# Shaping a minibinder against a cyanobacterial VapC toxin

The surface this binder covers runs across exposed strands, nonpolar side chains and adjoining helices of a type II toxin-antitoxin system VapC family toxin from Cyanophyceae. The 74-residue minibinder meets it with two helices, two strands and their connecting loops. All structures and outcomes here are computed, and none has been checked by experiment.

Target sequence: MVIHPTFTNDAEKAKLIEMTKDAIVVAPASIDWEVGNAFSAMLKRSRIDLQQAIEAIEVYQEIPLEIVEIDLKEAVRLAAKFNIYAYDAYILQCAIEHRLPLISLDKNLVEIAKREGIQVIEVEPS

Starting binder: GLTLEEVKRRLREAVDRLAEERGPDSMVVVEFLAWEDEDGRPYEPAFFLMVRPKDFDEVLEIIDEFAEILRRRR

The predicted pose of the binder on its target:
């Protein structure tokens, strides 16, 4: 029975191995562009400076993300049907396509979601 | 408008209800309204995410880290 190999390299590997590559968040393929757009808007309005934006982006880049596909043609059909921008249409199509419920504080989006048969999880008592 | 803490609380309550109904491993699309600017208006939503209730505490911790970084230049 051999149970005592040298553990020096194993201990160093265990310390250096990050605990997980498991995604805690699933995001649309456009997530980098949406994040970039949000930070650029804040910079343009002088809400933050560049150092703050870069630091926050570095935090974002450490999030374990998986990317989900959302059908562009179907999202555009929803945008046309409800006269909404593509961002809102992608939210709706994501929920429809992947059969997921929706949590949103945007009342207009929630109303449309309900009409499309999307389960909405209520966020505040009415 | 809503403060960041109120947004987080309301989203947490909804996620908790989802966990009770469908389990902690279910998944939900969450549209994030960031937080109010100095004029009391919410930031435009930058993105939406799909998350499981079991992971939502970690998501809220990340949101807190963003908020801390973004508020330092007052």
């Amino acid at each position: 029975m051999v149970i005592h190999p040298t553990f020096t390299n194993d201990a160093e590997k265990a310390k250096l191995i990050e605990m997980t590559k498991d995604a805690i968040v699933v995001a649309p393929a456009s997530i980098d562009w949406e994040v970039g757009n949000a930070f650029s808007a804040m910079l343009k309005r002088s809400r933050i400076d560049l150092q703050q934006a870069i630091e926050a982006i570095e935090v974002y880049q450490e999030i374990p993300l998986e990317i989900v596909e959302i059908d562009l043609k179907e999202a555009v059909r929803l945008a046309a049907k409800f006269n909404i921008y593509a961002y809102d249409a992608y939210i709706l199509q994501c929920a429809i396509e992947h059969r997921l419920p929706l949590i949103s504080l945007d009342k207009n989006l929630v109303e449309i979601a309900k009409r499309e048969g999307i389960q909405v999880i209520e966020v505040e008592p009415s | 408008g809503l403060t960041l803490e109120e947004v987080k609380r309301r989203l947490r309550e909804a996620v908790d209800r989802l966990a009770e109904e469908r389990g902690p491993d279910s998944m939900v699309v969450v549209e994030f309204l960031a937080w109010e600017d100095e004029d009391g208006r919410p930031y435009e939503p930058a993105f939406f995410l799909m998350v499981r209730p079991k992971d939502f505490d970690e998501v809220l911790e990340i949101i807190d880290e963003f908020a801390e970084i973004l508020r330092r230049r007052r």

Every change is in the binder, and each mutant is built on and compared with the current lead, initially the starting design.

## The first helix, first strand and nearby loop

Should the binder carry R22N, its affinity for the target is predicted to fall. In the first helix, R22 lies against target P101 and hydrogen-bonds to target Q119. Asparagine keeps the bond but loses the proline contact, suggesting that arginine's long carbon stem matters too.

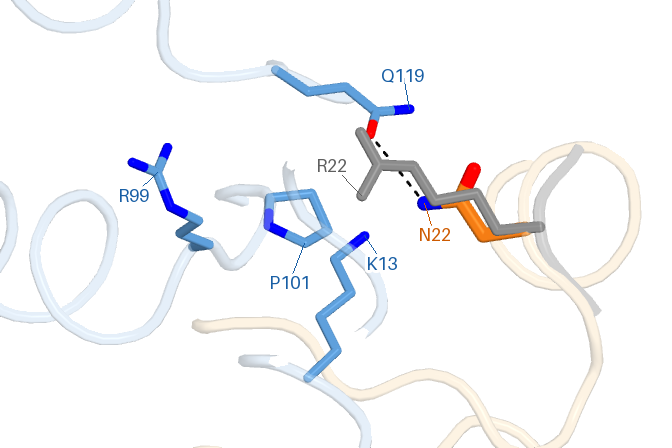
R22N near target P101 and Q119, with the old side chain in gray, the new one in orange and target residues in blue. These views use one predicted model apiece and draw its polar contacts as dashes; the text counts only contacts that most of the models share.

After V29A, the binder is expected to bind more loosely. This first-strand valine nestles among target A95, L100 and L102. Alanine preserves the backbone hydrogen bonds to target P101 and I103 but gives up the nonpolar contacts, so strand pairing alone appears insufficient.

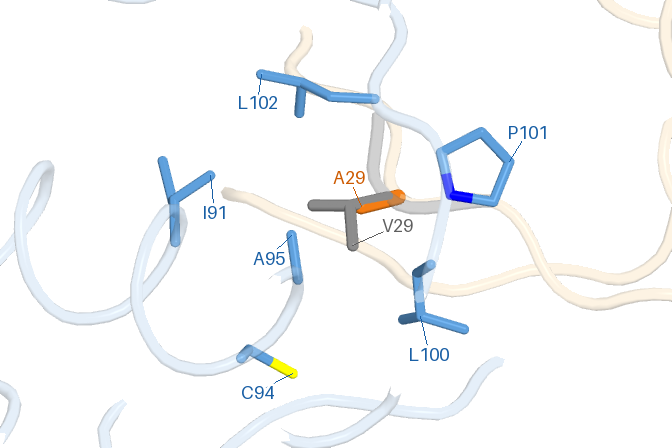
V29A beside target A95, L100, P101 and L102.

The A14L/D37E mutant's predicted affinity is far lower than the current lead's. Leucine extends the first helix's contacts to target I121 and E122, while the loop's salt bridge moves from target R47 to R45. Binder V7 and R10 both lose target L105. The larger residue may crowd the helix, but either change could be responsible.

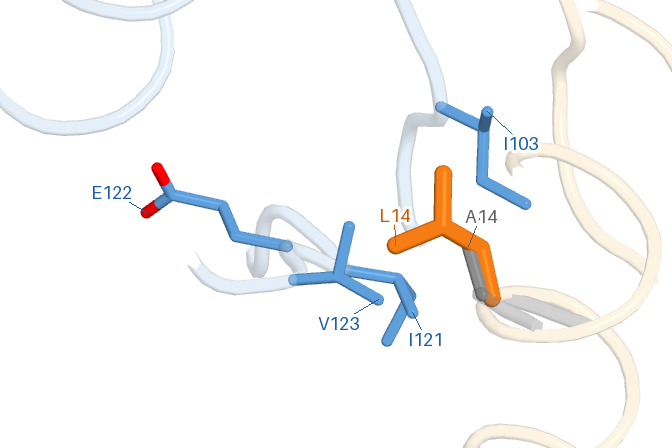
A14L with target I103, I121, E122 and V123.

Should the binder carry L33P, its modelled affinity rises, and this mutant becomes the current lead. Proline, just after the first strand, touches target L105 as leucine did. Binder L11 replaces V7 against that residue, and binder E31 is no longer close to the like charges of target D88 and D106. Proline's constrained backbone may settle the neighboring segments.

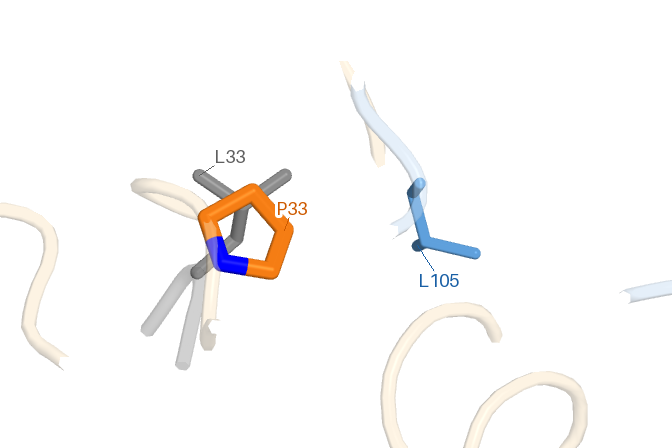
L33P next to target L105.

## Flanking loops, helices and strands

After M27L/R73S, the binder is predicted to bind much as before, so the current lead stays. Leucine keeps the loop against target L100 and adds V26. Serine drops the tail's salt bridge to target D49 and only grazes Q52. The effects may be small or may cancel.

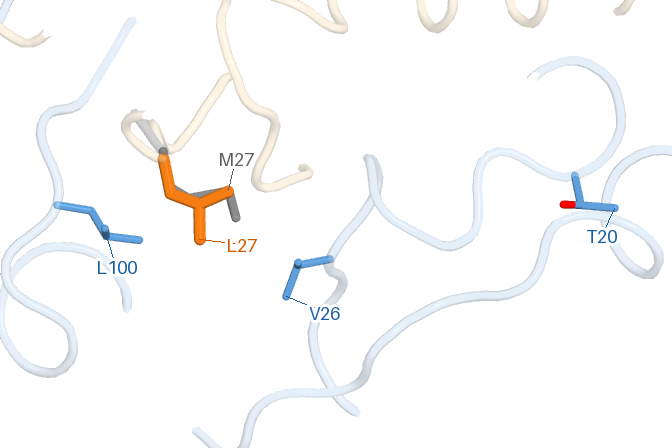
M27L near target T20, V26 and L100.

For R10K/D55S, computed affinity is far below the current lead's. Binder R10, in the first helix, rests on target L105, V123 and S126, while binder D55, in the second, rests on target I24. Neither replacement holds a steady contact, and the binder shifts position. Keeping a positive charge at position 10 does not rescue this pair, though their separate effects are unknown.

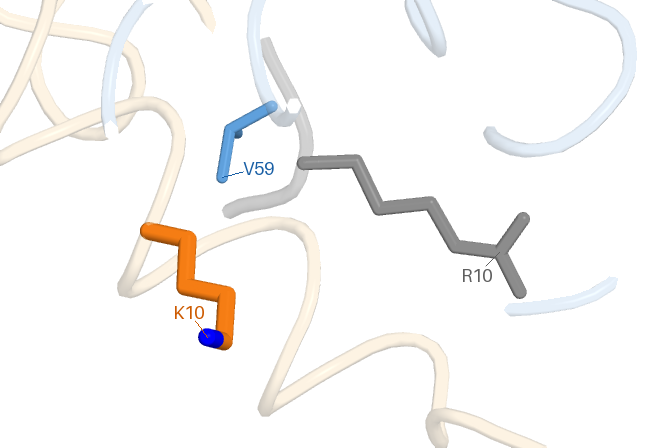
R10K, with the old binder laid onto the new pose and target V59 drawn.

Should the binder carry A46S/L49F, its affinity is expected to rise, and both changes enter the current lead. Serine retains the loop's backbone hydrogen bond to target Y87, while phenylalanine takes over leucine's second-strand contact with target V25. The ring might fit that nonpolar surface better, but no new contact explains the gain, and neither change is tested alone.

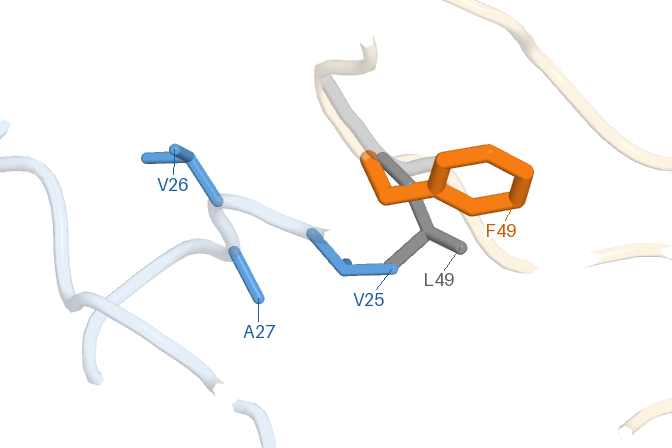
L49F alongside target V25, V26 and A27.

After R74K, modelled binding remains about the same, and the change is set aside. The terminal arginine only brushes target D49. Lysine makes fuller contact with the same charge, apparently to little effect at the end of the chain.

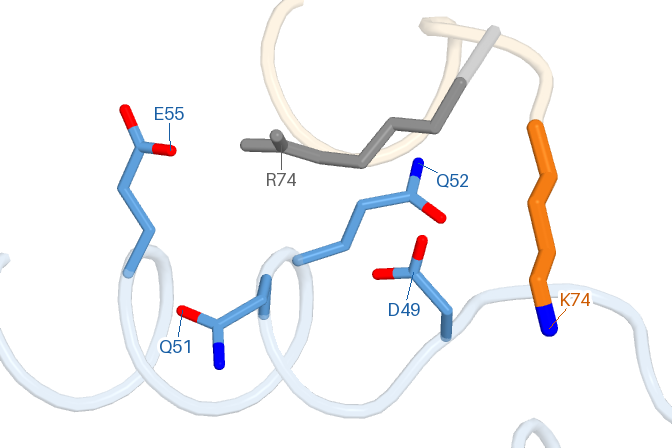
R74K near target D49, Q51, Q52 and E55.

The V28F mutant's predicted affinity roughly matches that of the current lead, which is retained. Phenylalanine keeps the first strand against target P101 and I103 but loses L102, as neighboring binder residues pick up contacts. The site seems to accept a ring without rewarding it.

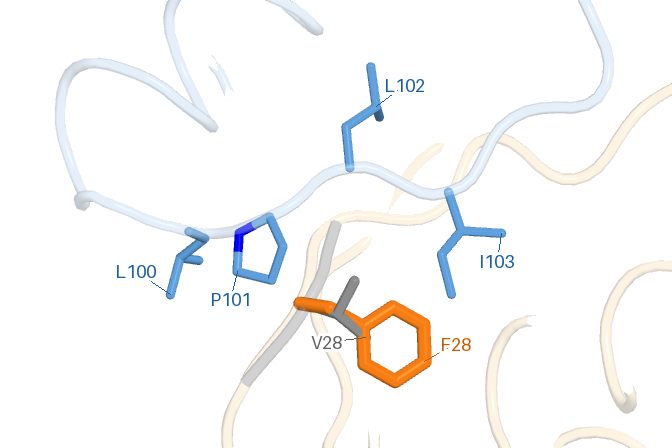
V28F beside target L100, P101, L102 and I103.

## The second strand and its surroundings

Should the binder carry A14Q/F48E/R71K, its computed affinity falls. Binder F48 sits in a largely nonpolar pocket of target P28, I70, Y87, Y90, I91 and C94. Glutamate abandons much of that pocket and brings a negative charge near target D88, a plausible cause of the loss. Glutamine adds a hydrogen bond to the backbone of target I121, and position 71 still only skims target Q52. The contributions cannot be separated.

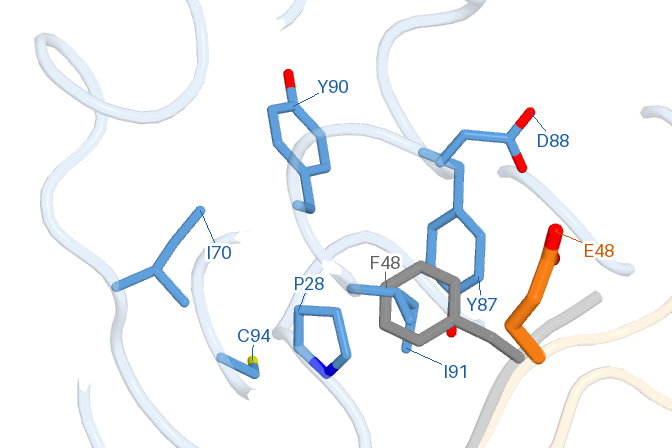
F48E among target P28, I70, Y87, D88, Y90, I91 and C94.

After F47Y, the binder is expected to bind as before, leaving the current lead in place. This second-strand residue trades a backbone hydrogen bond to target Y87 for contacts with target I31, E34 and V35. Either aromatic side chain appears acceptable.

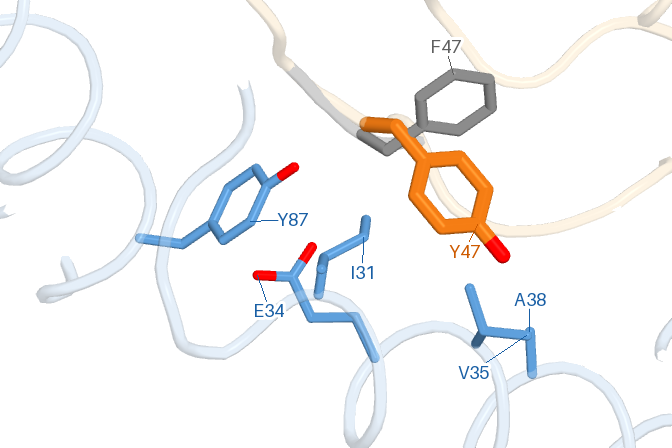
F47Y near target I31, E34, V35, A38 and Y87.

With R9Y/Y43W, predicted affinity is about level with the current lead's, and neither change is kept. Tyrosine removes the first helix's salt bridge to target E124. In the loop, tryptophan turns glancing contacts with target M42 and R47 into fuller ones and reaches I48. A gain may be offsetting a loss.

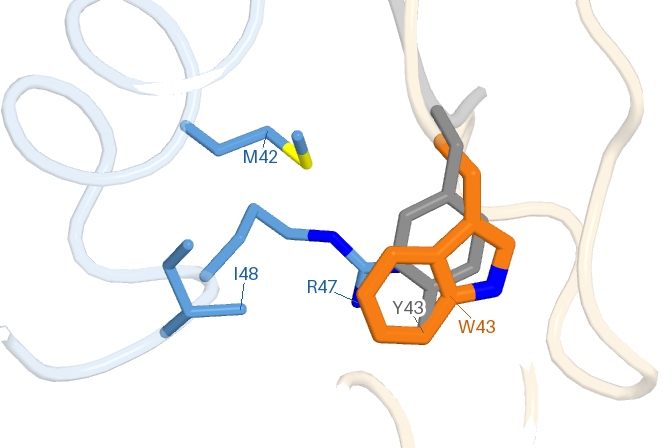
Y43W with target M42, R47 and I48.

Should the binder carry R41Y/V51L, its modelled affinity holds steady, so the current lead stands. Tyrosine stays against target R47 while removing the loop's like-charge pairing with it, and leucine reaches target V25 from the second strand. However, binder F48 and M50 lose target I70 and V68 respectively, perhaps cancelling any benefit.

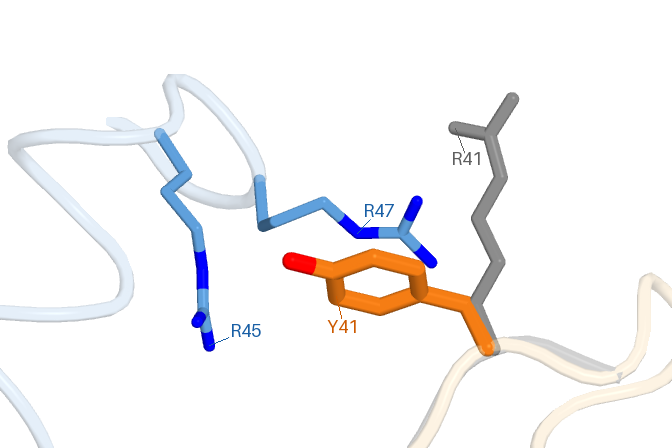
R41Y beside target R45 and R47.

## The helices and outer edges

After R10A/V59G, the binder is predicted to bind more loosely. Alanine hardly reaches target L105, V123 and E124, which arginine covers, and binder L11 also loses target L105. Binder position 59 has little target contact either way, although glycine could destabilize the second helix. Both mutants replacing R10 lose its contacts and fare worse, but each carries another change.

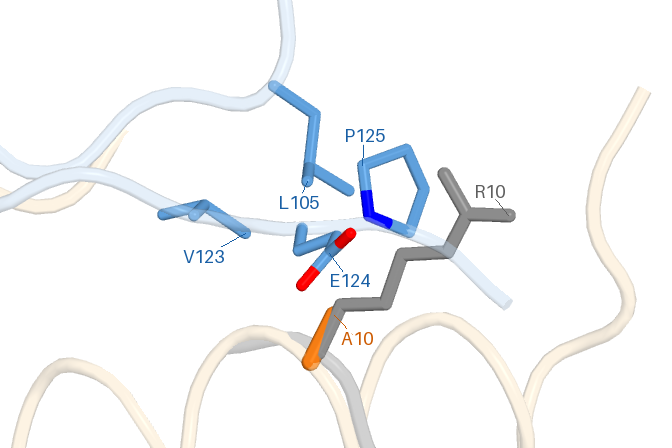
R10A near target L105, V123, E124 and P125.

The F32L/P45G/R74I mutant's computed affinity is higher, making it the current lead. First-strand position 32 has no steady target contact with either residue. Glycine loosens the loop's contact with target A38, and isoleucine, like arginine, only grazes target D49. Elsewhere, binder M27 gains target M19 and binder V30 regains target I103. The benefit may be indirect, and no single change can take the credit.

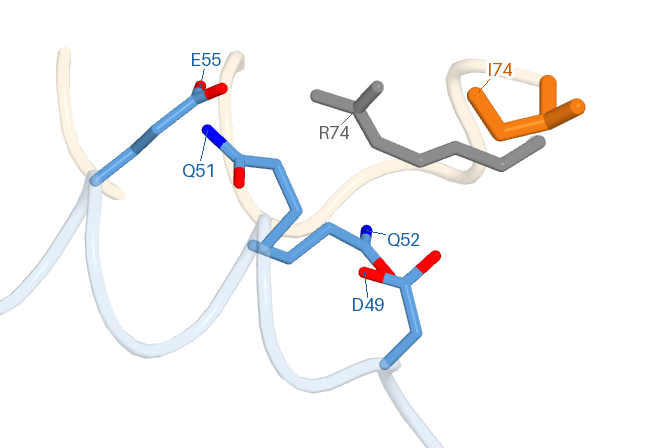
R74I near target D49, Q51, Q52 and E55.

Should the binder carry E13V, its affinity is expected to hold steady, and the change is not adopted. Glutamate in the first helix only just meets target E124, and valine is similarly peripheral to target E122, V123 and E124. Neither seems close enough to matter much.

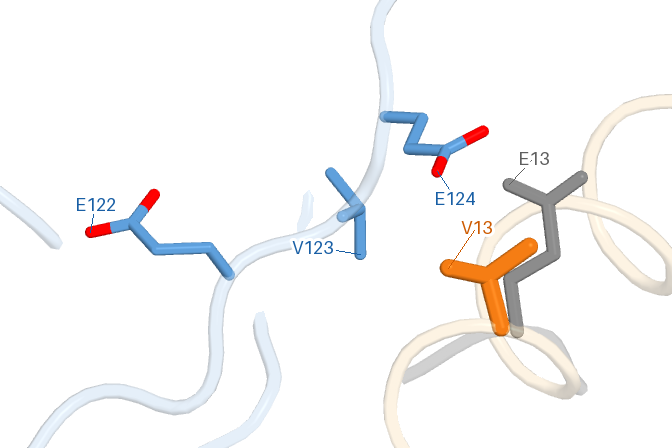
E13V beside target E122, V123 and E124.

## What the target wants from a binder

The best design overall carries F32L/L33P/P45G/A46S/L49F/R74I. Its interface is modelled with confidence, and its predicted binding is far better than that of the starting design.

Final binder: GLTLEEVKRRLREAVDRLAEERGPDSMVVVELPAWEDEDGRPYEGSFFFMVRPKDFDEVLEIIDEFAEILRRRI

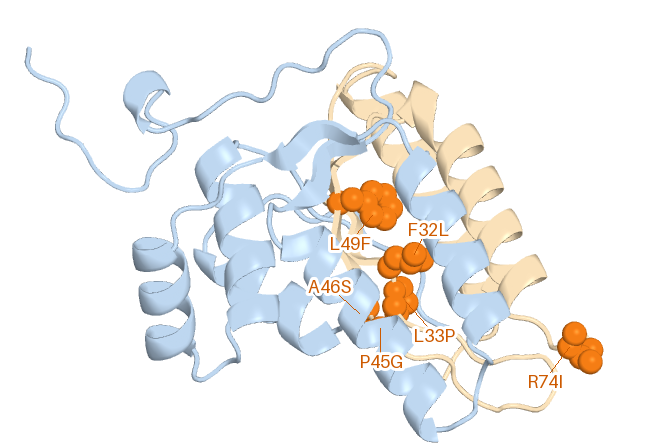
The final complex, with the target in pale blue, the binder in pale orange and side chains that differ from the start as orange spheres.

The predictions favor strand pairing backed by nonpolar side chains. Binder V29 and E31 bond to the target backbone at P101 and I103, and binder M50 pairs with target V26. Position 29 wants valine's bulk rather than alanine, while the pocket around target Y87 and I91 appears to want a large nonpolar residue such as binder F48.

Around this core, the models favor a long arginine at binder position 22 and proline at 33. Grouped changes more tentatively support R10, a small residue at 14, the D37 salt bridge to target R47, and D55 against target I24. Binder F66 and I69 cover the target helix bearing A56 throughout, though they are never varied. The A46S/L49F and F32L/P45G/R74I sets are supported only as groups.

The predictions argue against shortening well-seated side chains or placing an acid in the nonpolar pocket beside target D88. Extra contact at the edges is no guarantee of a better design, so each change is best judged by what happens across the whole interface.